# Changing a minibinder for FliS, trial by trial

FliS is a bacterial secretion chaperone that holds flagellin before its export.

Target sequence: MATDTRARQYNHTSVHTADRGKLLLMVYDVAIGSLLDAQKSMNDKDFQQKGQHMDRALRAIAELRKSLDMEKGQEIARSLERLYEFMMHRMTEANFNNQADHLDVVVNILQDLRETWGQVVQQHASESPEQTAVAAPRAGFLA

The site is mostly helical. It includes nonpolar target residues such as L23, V27, I76, L80 and W117, charged ones such as E75, R82, R90 and D112, and a short loop at L68 and D69. The binder has 85 residues and four helices.

Starting binder: MSEEEKESIKEEIEALFETLKKLNDAFDSGEEASDDQAEKLAKVLKPFIRLLVKLADDDEELASILVEVLGFDPKKLFRYLAKIS

Predicted starting complex, target first:
Amino acid sequence: MATDTRARQYNHTSVHTADRGKLLLMVYDVAIGSLLDAQKSMNDKDFQQKGQHMDRALRAIAELRKSLDMEKGQEIARSLERLYEFMMHRMTEANFNNQADHLDVVVNILQDLRETWGQVVQQHASESPEQTAVAAPRAGFLA
Amino acid sequence: MSEEEKESIKEEIEALFETLKKLNDAFDSGEEASDDQAEKLAKVLKPFIRLLVKLADDDEELASILVEVLGFDPKKLFRYLAKIS
């Protein structure tokens, strides 16, 4: 079943730190945005929308956990795995009990980690000799 | 960054690394992870990563190593993002 043989061809391009970081930040944004939407839906008692938002948030955090390279990341990867597992457990509990404020700790940890990764992306993105004006405002991953 | 600042950061990184290892080892020894332990882990991990990034700003080789040891597989993240788009 080689239906996408061309998709397997290497376009051998350097994967810069900023490119890897951008993908990570996008998944963090999905998780954070979905959690904030779930909190709002819990507070509005819109439990159908809450379930959809929680499912999306849980899937995003699960993908973050699955993306870890435990061999290369060693103790940092172990710590991140434990944090993602903590997040999913707290989210599951808050989801069953509709406790929007119990999600605050998860949102706060995710926002802190996103800010940290954003600093890495910002520093390596500035290596480019030229950036578009549109990119400059988005480099406002300021704390 | 001055050499004094770099040395101070390295000492802080070492102390934070030992704390992270102790927290991870406590989890691995079968001690039940609590919300308190997860919050402690997050509180140590954030400044540890920030200090590593700050030190890597002066050392391109360390910066390259940090990205690799942070261990994220961009192919998995790309596939996920493509699926939900």

The structures and every effect on binding described here come from computation, not experiment. Each trial changes the parent, meaning the best design so far.

## 1. E32P

The binder bearing E32P is predicted to engage FliS more tightly than the starting design, and becomes the parent. Neither side chain at this loop position makes a lasting target contact, though binder N24 gains a backbone hydrogen bond to target R78 and binder L45 meets target I76. Proline may help indirectly by stiffening the loop.

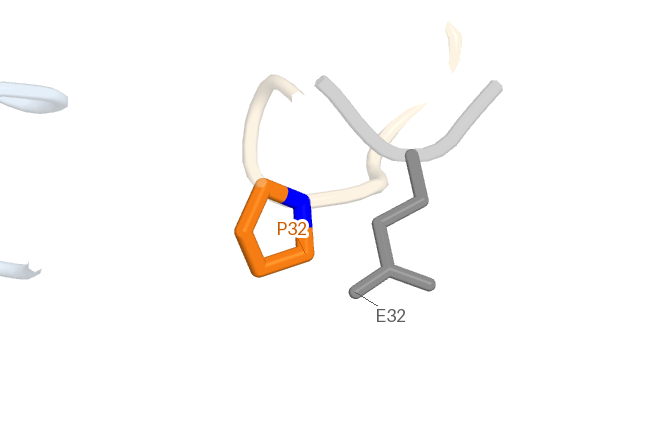
E32P, with the old binder laid onto the new pose, the old side chain gray and the new one orange; target residues, otherwise blue, are too distant to be drawn. Throughout, dashed lines are the polar contacts of just the one model drawn; only those that persist from model to model count as bonds in the text.

## 2. E39V and F72Y

The E39V/F72Y variant roughly keeps its predicted affinity, so the parent stays. In helix 2, valine only grazes target V105, which glutamate rested against. In the loop before helix 4, tyrosine keeps target L24 and L68, loses S67 and adds a hydrogen bond to Y84. The changes could be individually neutral or could cancel out.

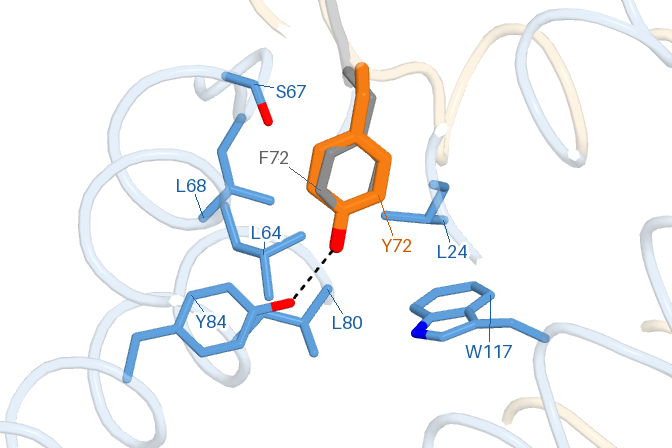
F72Y among target L24, L68, Y84 and W117.

## 3. K54W and D73Y

Judged against the parent, K54W with D73Y confers diminished predicted binding and is dropped. Position 54 in helix 2 loses only a faint contact with target Q123. Loop position 73 loses its backbone-to-backbone hydrogen bond with target S67, which seems the likelier cost, although the pair is not separated.

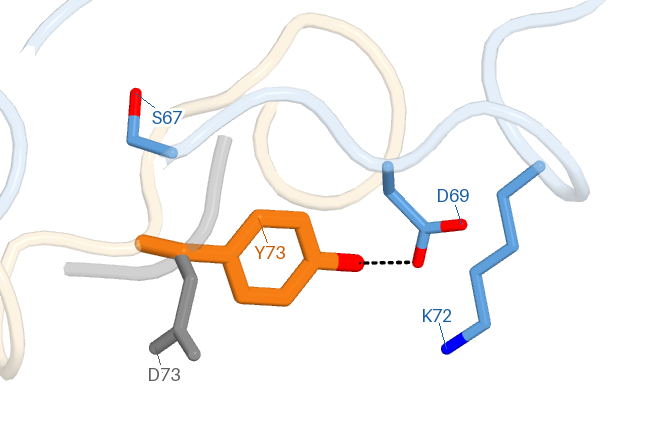
D73Y beside target S67, D69 and K72.

## 4. V67I

The binder bearing V67I is modelled to engage FliS about as tightly as the parent, which stays. In helix 3, valine skims target R20, while the longer isoleucine reaches target H124. Binder N24 meanwhile loses its backbone hydrogen bond to target R78, perhaps offsetting that contact.

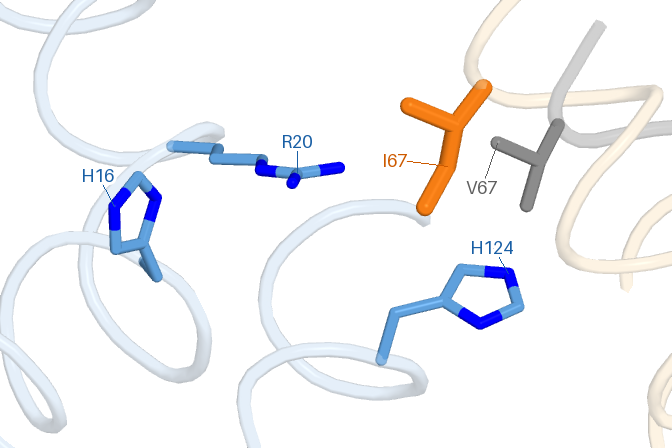
V67I with target H16, R20 and H124.

## 5. K75Q and F78I

The K75Q/F78I variant keeps about the same computed affinity and is not adopted. Both positions lie in helix 4, and 75 has no stable target contact either way. At 78, isoleucine retains target L23 but loses A7, suggesting that phenylalanine's extra reach matters little.

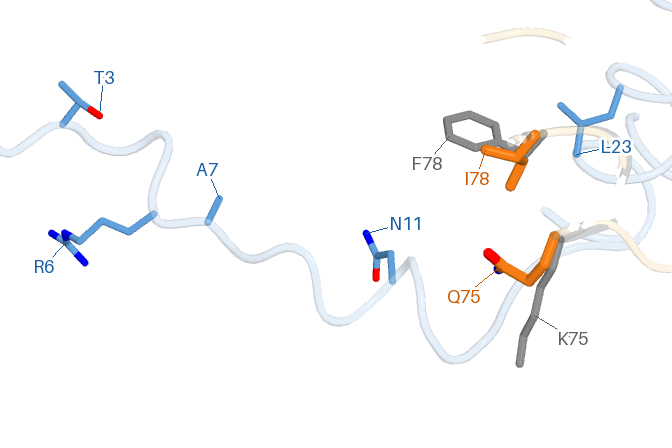
F78I and K75Q, with target residues including A7 and L23.

## 6. K46M

K46M confers improved predicted binding over the parent and is carried forward. The helix 2 lysine forms a salt bridge with target D112. Methionine gives that up, but still lies against target D112 and adds L113. Nonpolar contact is plausibly worth more here than a charge pair that must compete with water.

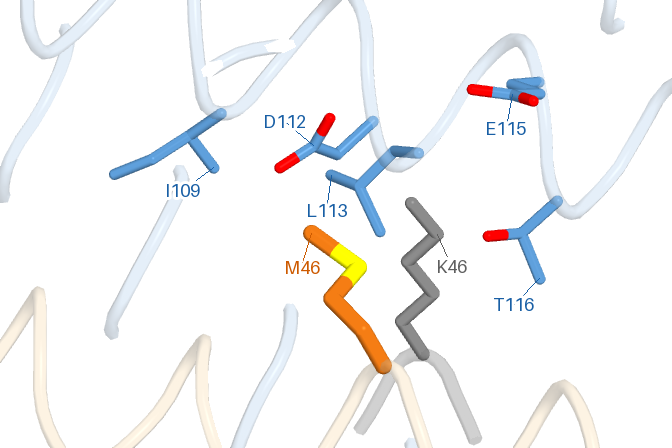
K46M near target I109, D112, L113 and T116.

## 7. N24H and M46K

The binder bearing N24H and M46K is predicted to engage FliS far less tightly than the parent, and is discarded. In helix 1, histidine still hydrogen-bonds to target E75 and S79, but the bonds to the E75 backbone and to R82 disappear. M46K undoes the previous gain, trading target L113 for the salt bridge, so histidine cannot take all the blame.

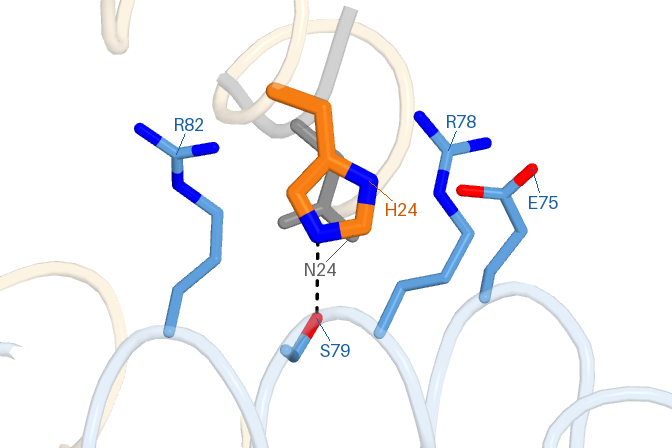
N24H with target E75, R78, S79 and R82.

## 8. E39Y

The E39Y variant's expected affinity is about unchanged, and the parent stands. Where glutamate only brushes target V105, tyrosine settles against both V105 and I109. Extra contact from this part of helix 2 brings no evident reward.

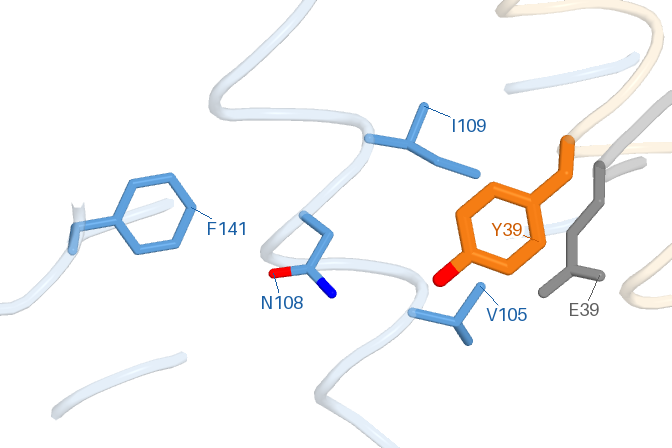
E39Y beside target V105, N108, I109 and F141.

## 9. I49E

Judged against the parent, I49E confers greatly diminished predicted binding and is rejected. The helix 2 isoleucine sits against target T116 and W117. Glutamate keeps T116 and hydrogen-bonds to target Q119, but leaves the tryptophan. That bond probably cannot repay the cost of putting a charge at a nonpolar patch.

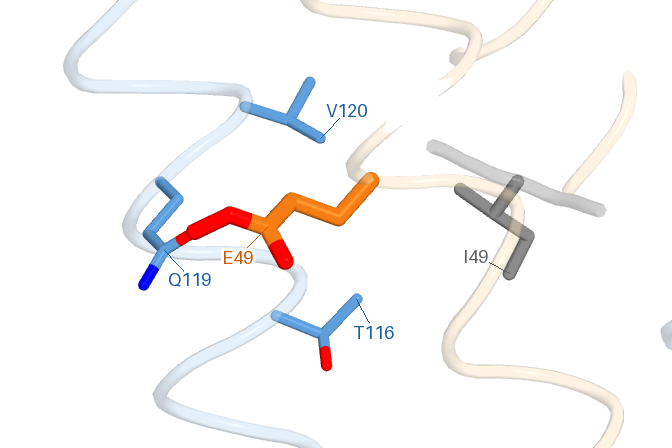
I49E with target T116, Q119 and V120, the old binder laid onto the new pose.

## 10. N24I

With N24I, the binder is predicted to hold FliS less tightly than the parent, so asparagine stays. Isoleucine touches target S79, but the hydrogen bonds to target E75, S79 and R82 all vanish. Though similar in size, it lacks the amide that this polar patch appears to need.

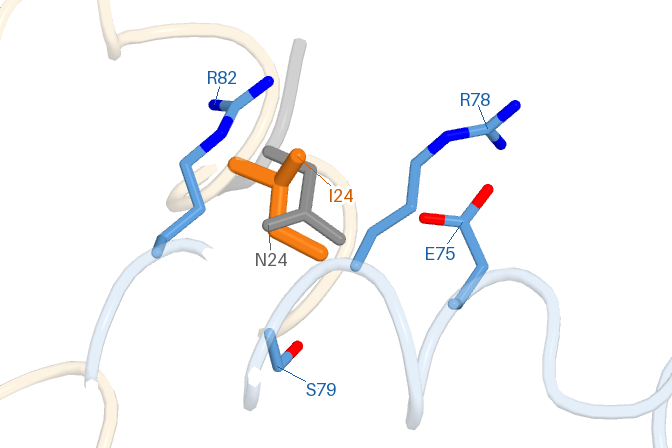
N24I facing target E75, R78, S79 and R82.

## 11. P32I

The P32I variant loses predicted affinity and is set aside. In the current parent, the loop proline rests against target H89. Isoleucine finds no lasting partner, and binder L45 loses target I76. Proline has now outdone both a charged and a nonpolar residue, which fits a role in shaping the loop.

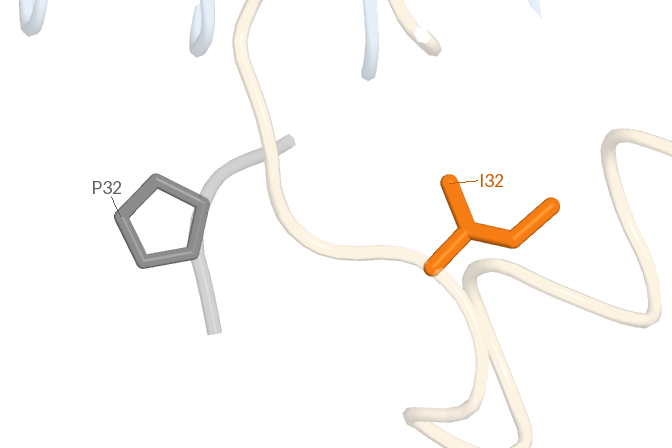
P32I, with the old binder laid onto the new pose and no target residue near enough to draw.

## 12. A42G and K43L

Together, A42G and K43L diminish computed binding relative to the parent and are not kept. Glycine removes alanine's light contacts with target L83 and I109, while position 43 has no steady partner before or after. Glycine may also loosen helix 2, though an effect of leucine cannot be excluded.

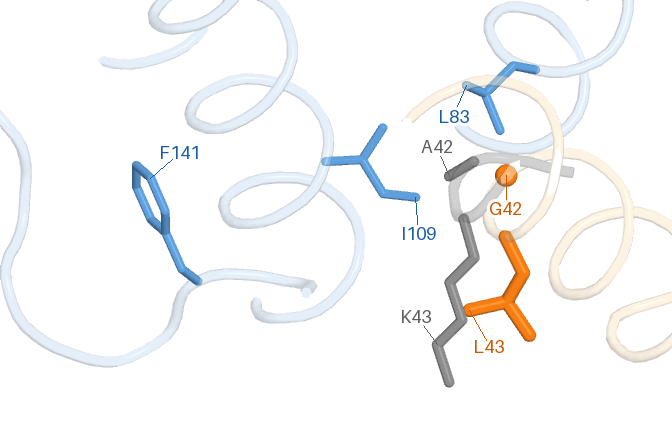
A42G and K43L with target L83, I109 and F141.

## 13. A56R and S64A

The binder bearing A56R and S64A is expected to engage FliS about as tightly as the parent, which remains. Arginine in helix 2 turns a faint contact with target Q123 into hydrogen bonds. Position 64 in helix 3 still skims target H124 but leaves T17. Immobilizing a flexible arginine may cost what its bonds earn.

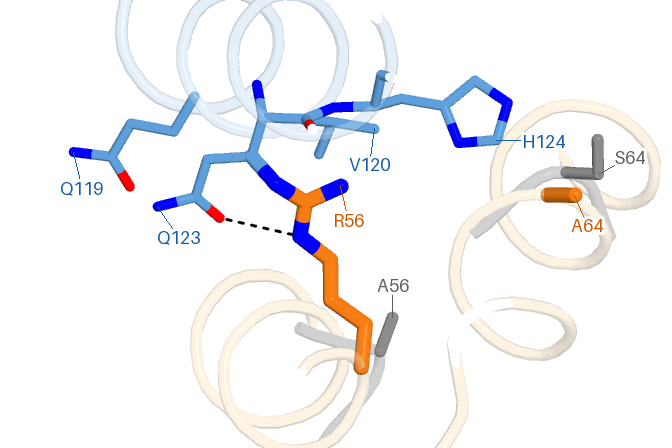
A56R and S64A with target Q119, V120, Q123 and H124, the old binder laid onto the new pose.

## 14. F27M and G71A

The F27M/G71A variant gains predicted affinity and becomes the parent. Both changes are in loops. Methionine lies against target R82, as phenylalanine did. Alanine preserves the backbone hydrogen bond with target D69 and adds contact with target A77. Its methyl group may fill a small gap, but neither change is tested alone.

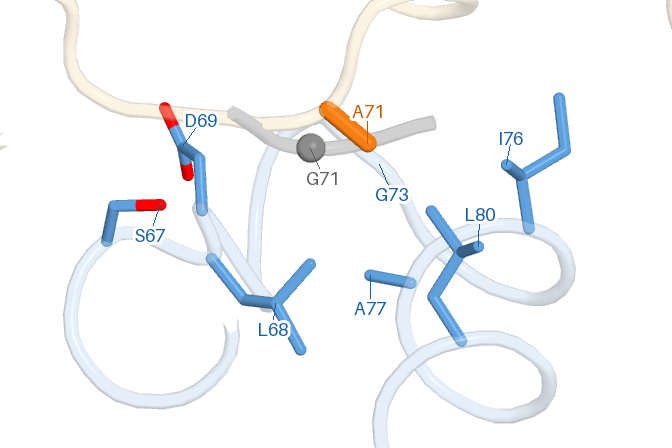
G71A among target residues including D69, I76, A77 and L80.

## 15. D35N and F78R

Judged against the parent, D35N with F78R confers greatly improved predicted binding, and both are carried forward. In helix 2, asparagine replaces the salt bridge to target R90 with a hydrogen bond, keeps target F86 and adds V105. The backbone of binder A33 also bonds to target R90. In helix 4, arginine retains phenylalanine's contact with target L23. A better fit around position 35 is plausible, but the gain belongs to the pair.

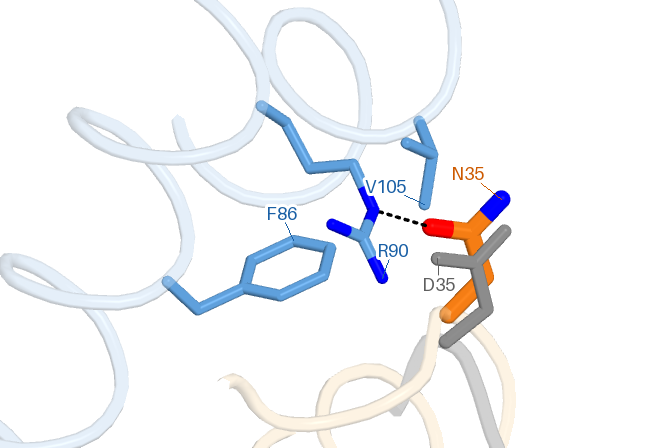
D35N with target F86, R90 and V105.

## 16. D73S

The binder bearing D73S is modelled to engage FliS far less tightly than the parent, and is dropped. The loop's backbone hydrogen bond with target S67 survives, so this residue's own contacts do not explain the loss. Elsewhere, contacts shift: binder V69 trades target W117 for I76, and binder F72 trades target R20 for L68 and L80. Aspartate may help set the loop's shape.

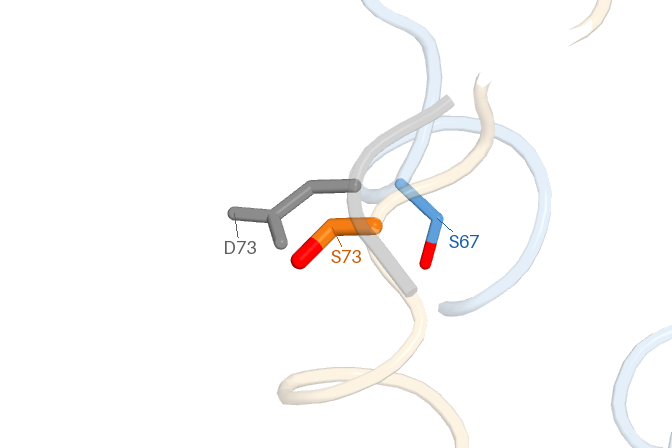
D73S beside target S67.

## 17. L20A

The L20A variant suffers a large loss of predicted affinity and is rejected. The helix 1 leucine lies against target E75, whereas alanine only grazes target S79. Binder A42 also loses target L83 and I109, suggesting that leucine's bulk helps position the neighboring helix.

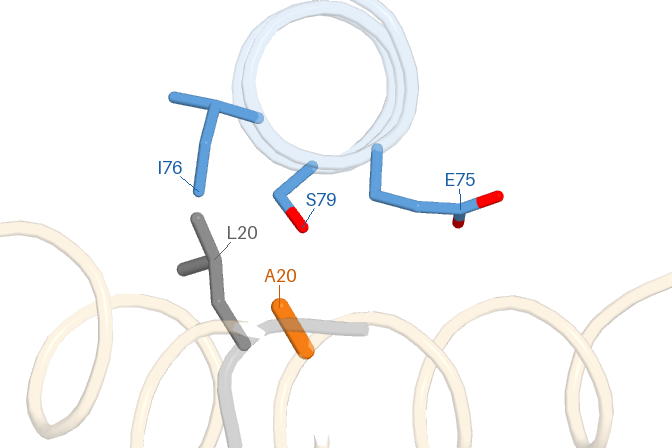
L20A with target E75, I76 and S79.

## 18. V67I

Judged against the current parent, V67I confers diminished predicted binding and is not kept. In helix 3, valine now brushes target K72, while isoleucine meets target R20 and V120. Binder L20, A33 and N35 lose contacts with target E75, R90 and V105, respectively. This change was neutral in trial 4, so its effect apparently depends on the surrounding design.

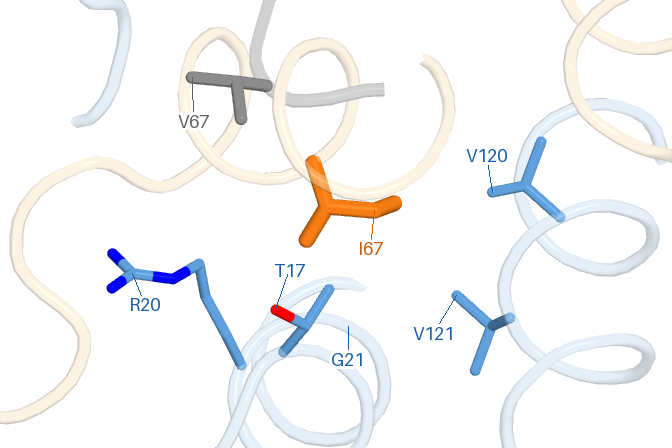
V67I near target T17, R20 and V120, the old binder laid onto the new pose.

## The resulting design

The best design comes from trial 15 and carries F27M, E32P, D35N, K46M, G71A and F78R. It is predicted to bind far better than the start, with a confidently modelled interface.

Final binder: MSEEEKESIKEEIEALFETLKKLNDAMDSGEPASNDQAEKLAKVLMPFIRLLVKLADDDEELASILVEVLAFDPKKLRRYLAKIS

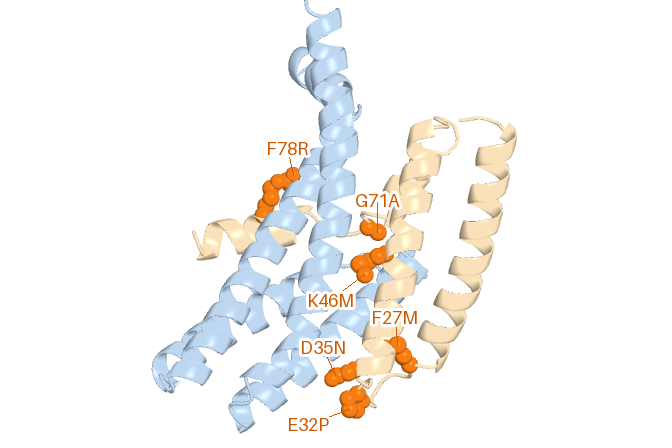
The final complex, with the target pale blue, the binder pale orange and side chains that differ from the start as orange spheres.

## What FliS wants from a binder

The predictions favor a nonpolar face on binder helix 2, with methionine at 46 against target L113 and isoleucine at 49 against target W117. On helix 1, they favor leucine's bulk at 20 and asparagine at 24, hydrogen-bonded to target E75, S79 and R82. Binder L77, Y80, L81 and I84 cover the surface around target V27 and V30, though no trial tests them.

In the binder's loops, the predictions favor proline at 32 and aspartate at 73, with the backbone at 71 and 73 bonded to target D69 and S67. Binder M27 with A71, and N35 with R78, are supported only as pairs.

They disfavor a negative charge at 49, a nonpolar replacement at 24, a small side chain at 20, added bulk at 67 in the final design, and possibly glycine at 42. Extra contacts at 39 and 56 bring no clear predicted gain, so preserving the nonpolar face, the hydrogen bonds at 24 and the loop shapes appears to matter more than touching more of FliS.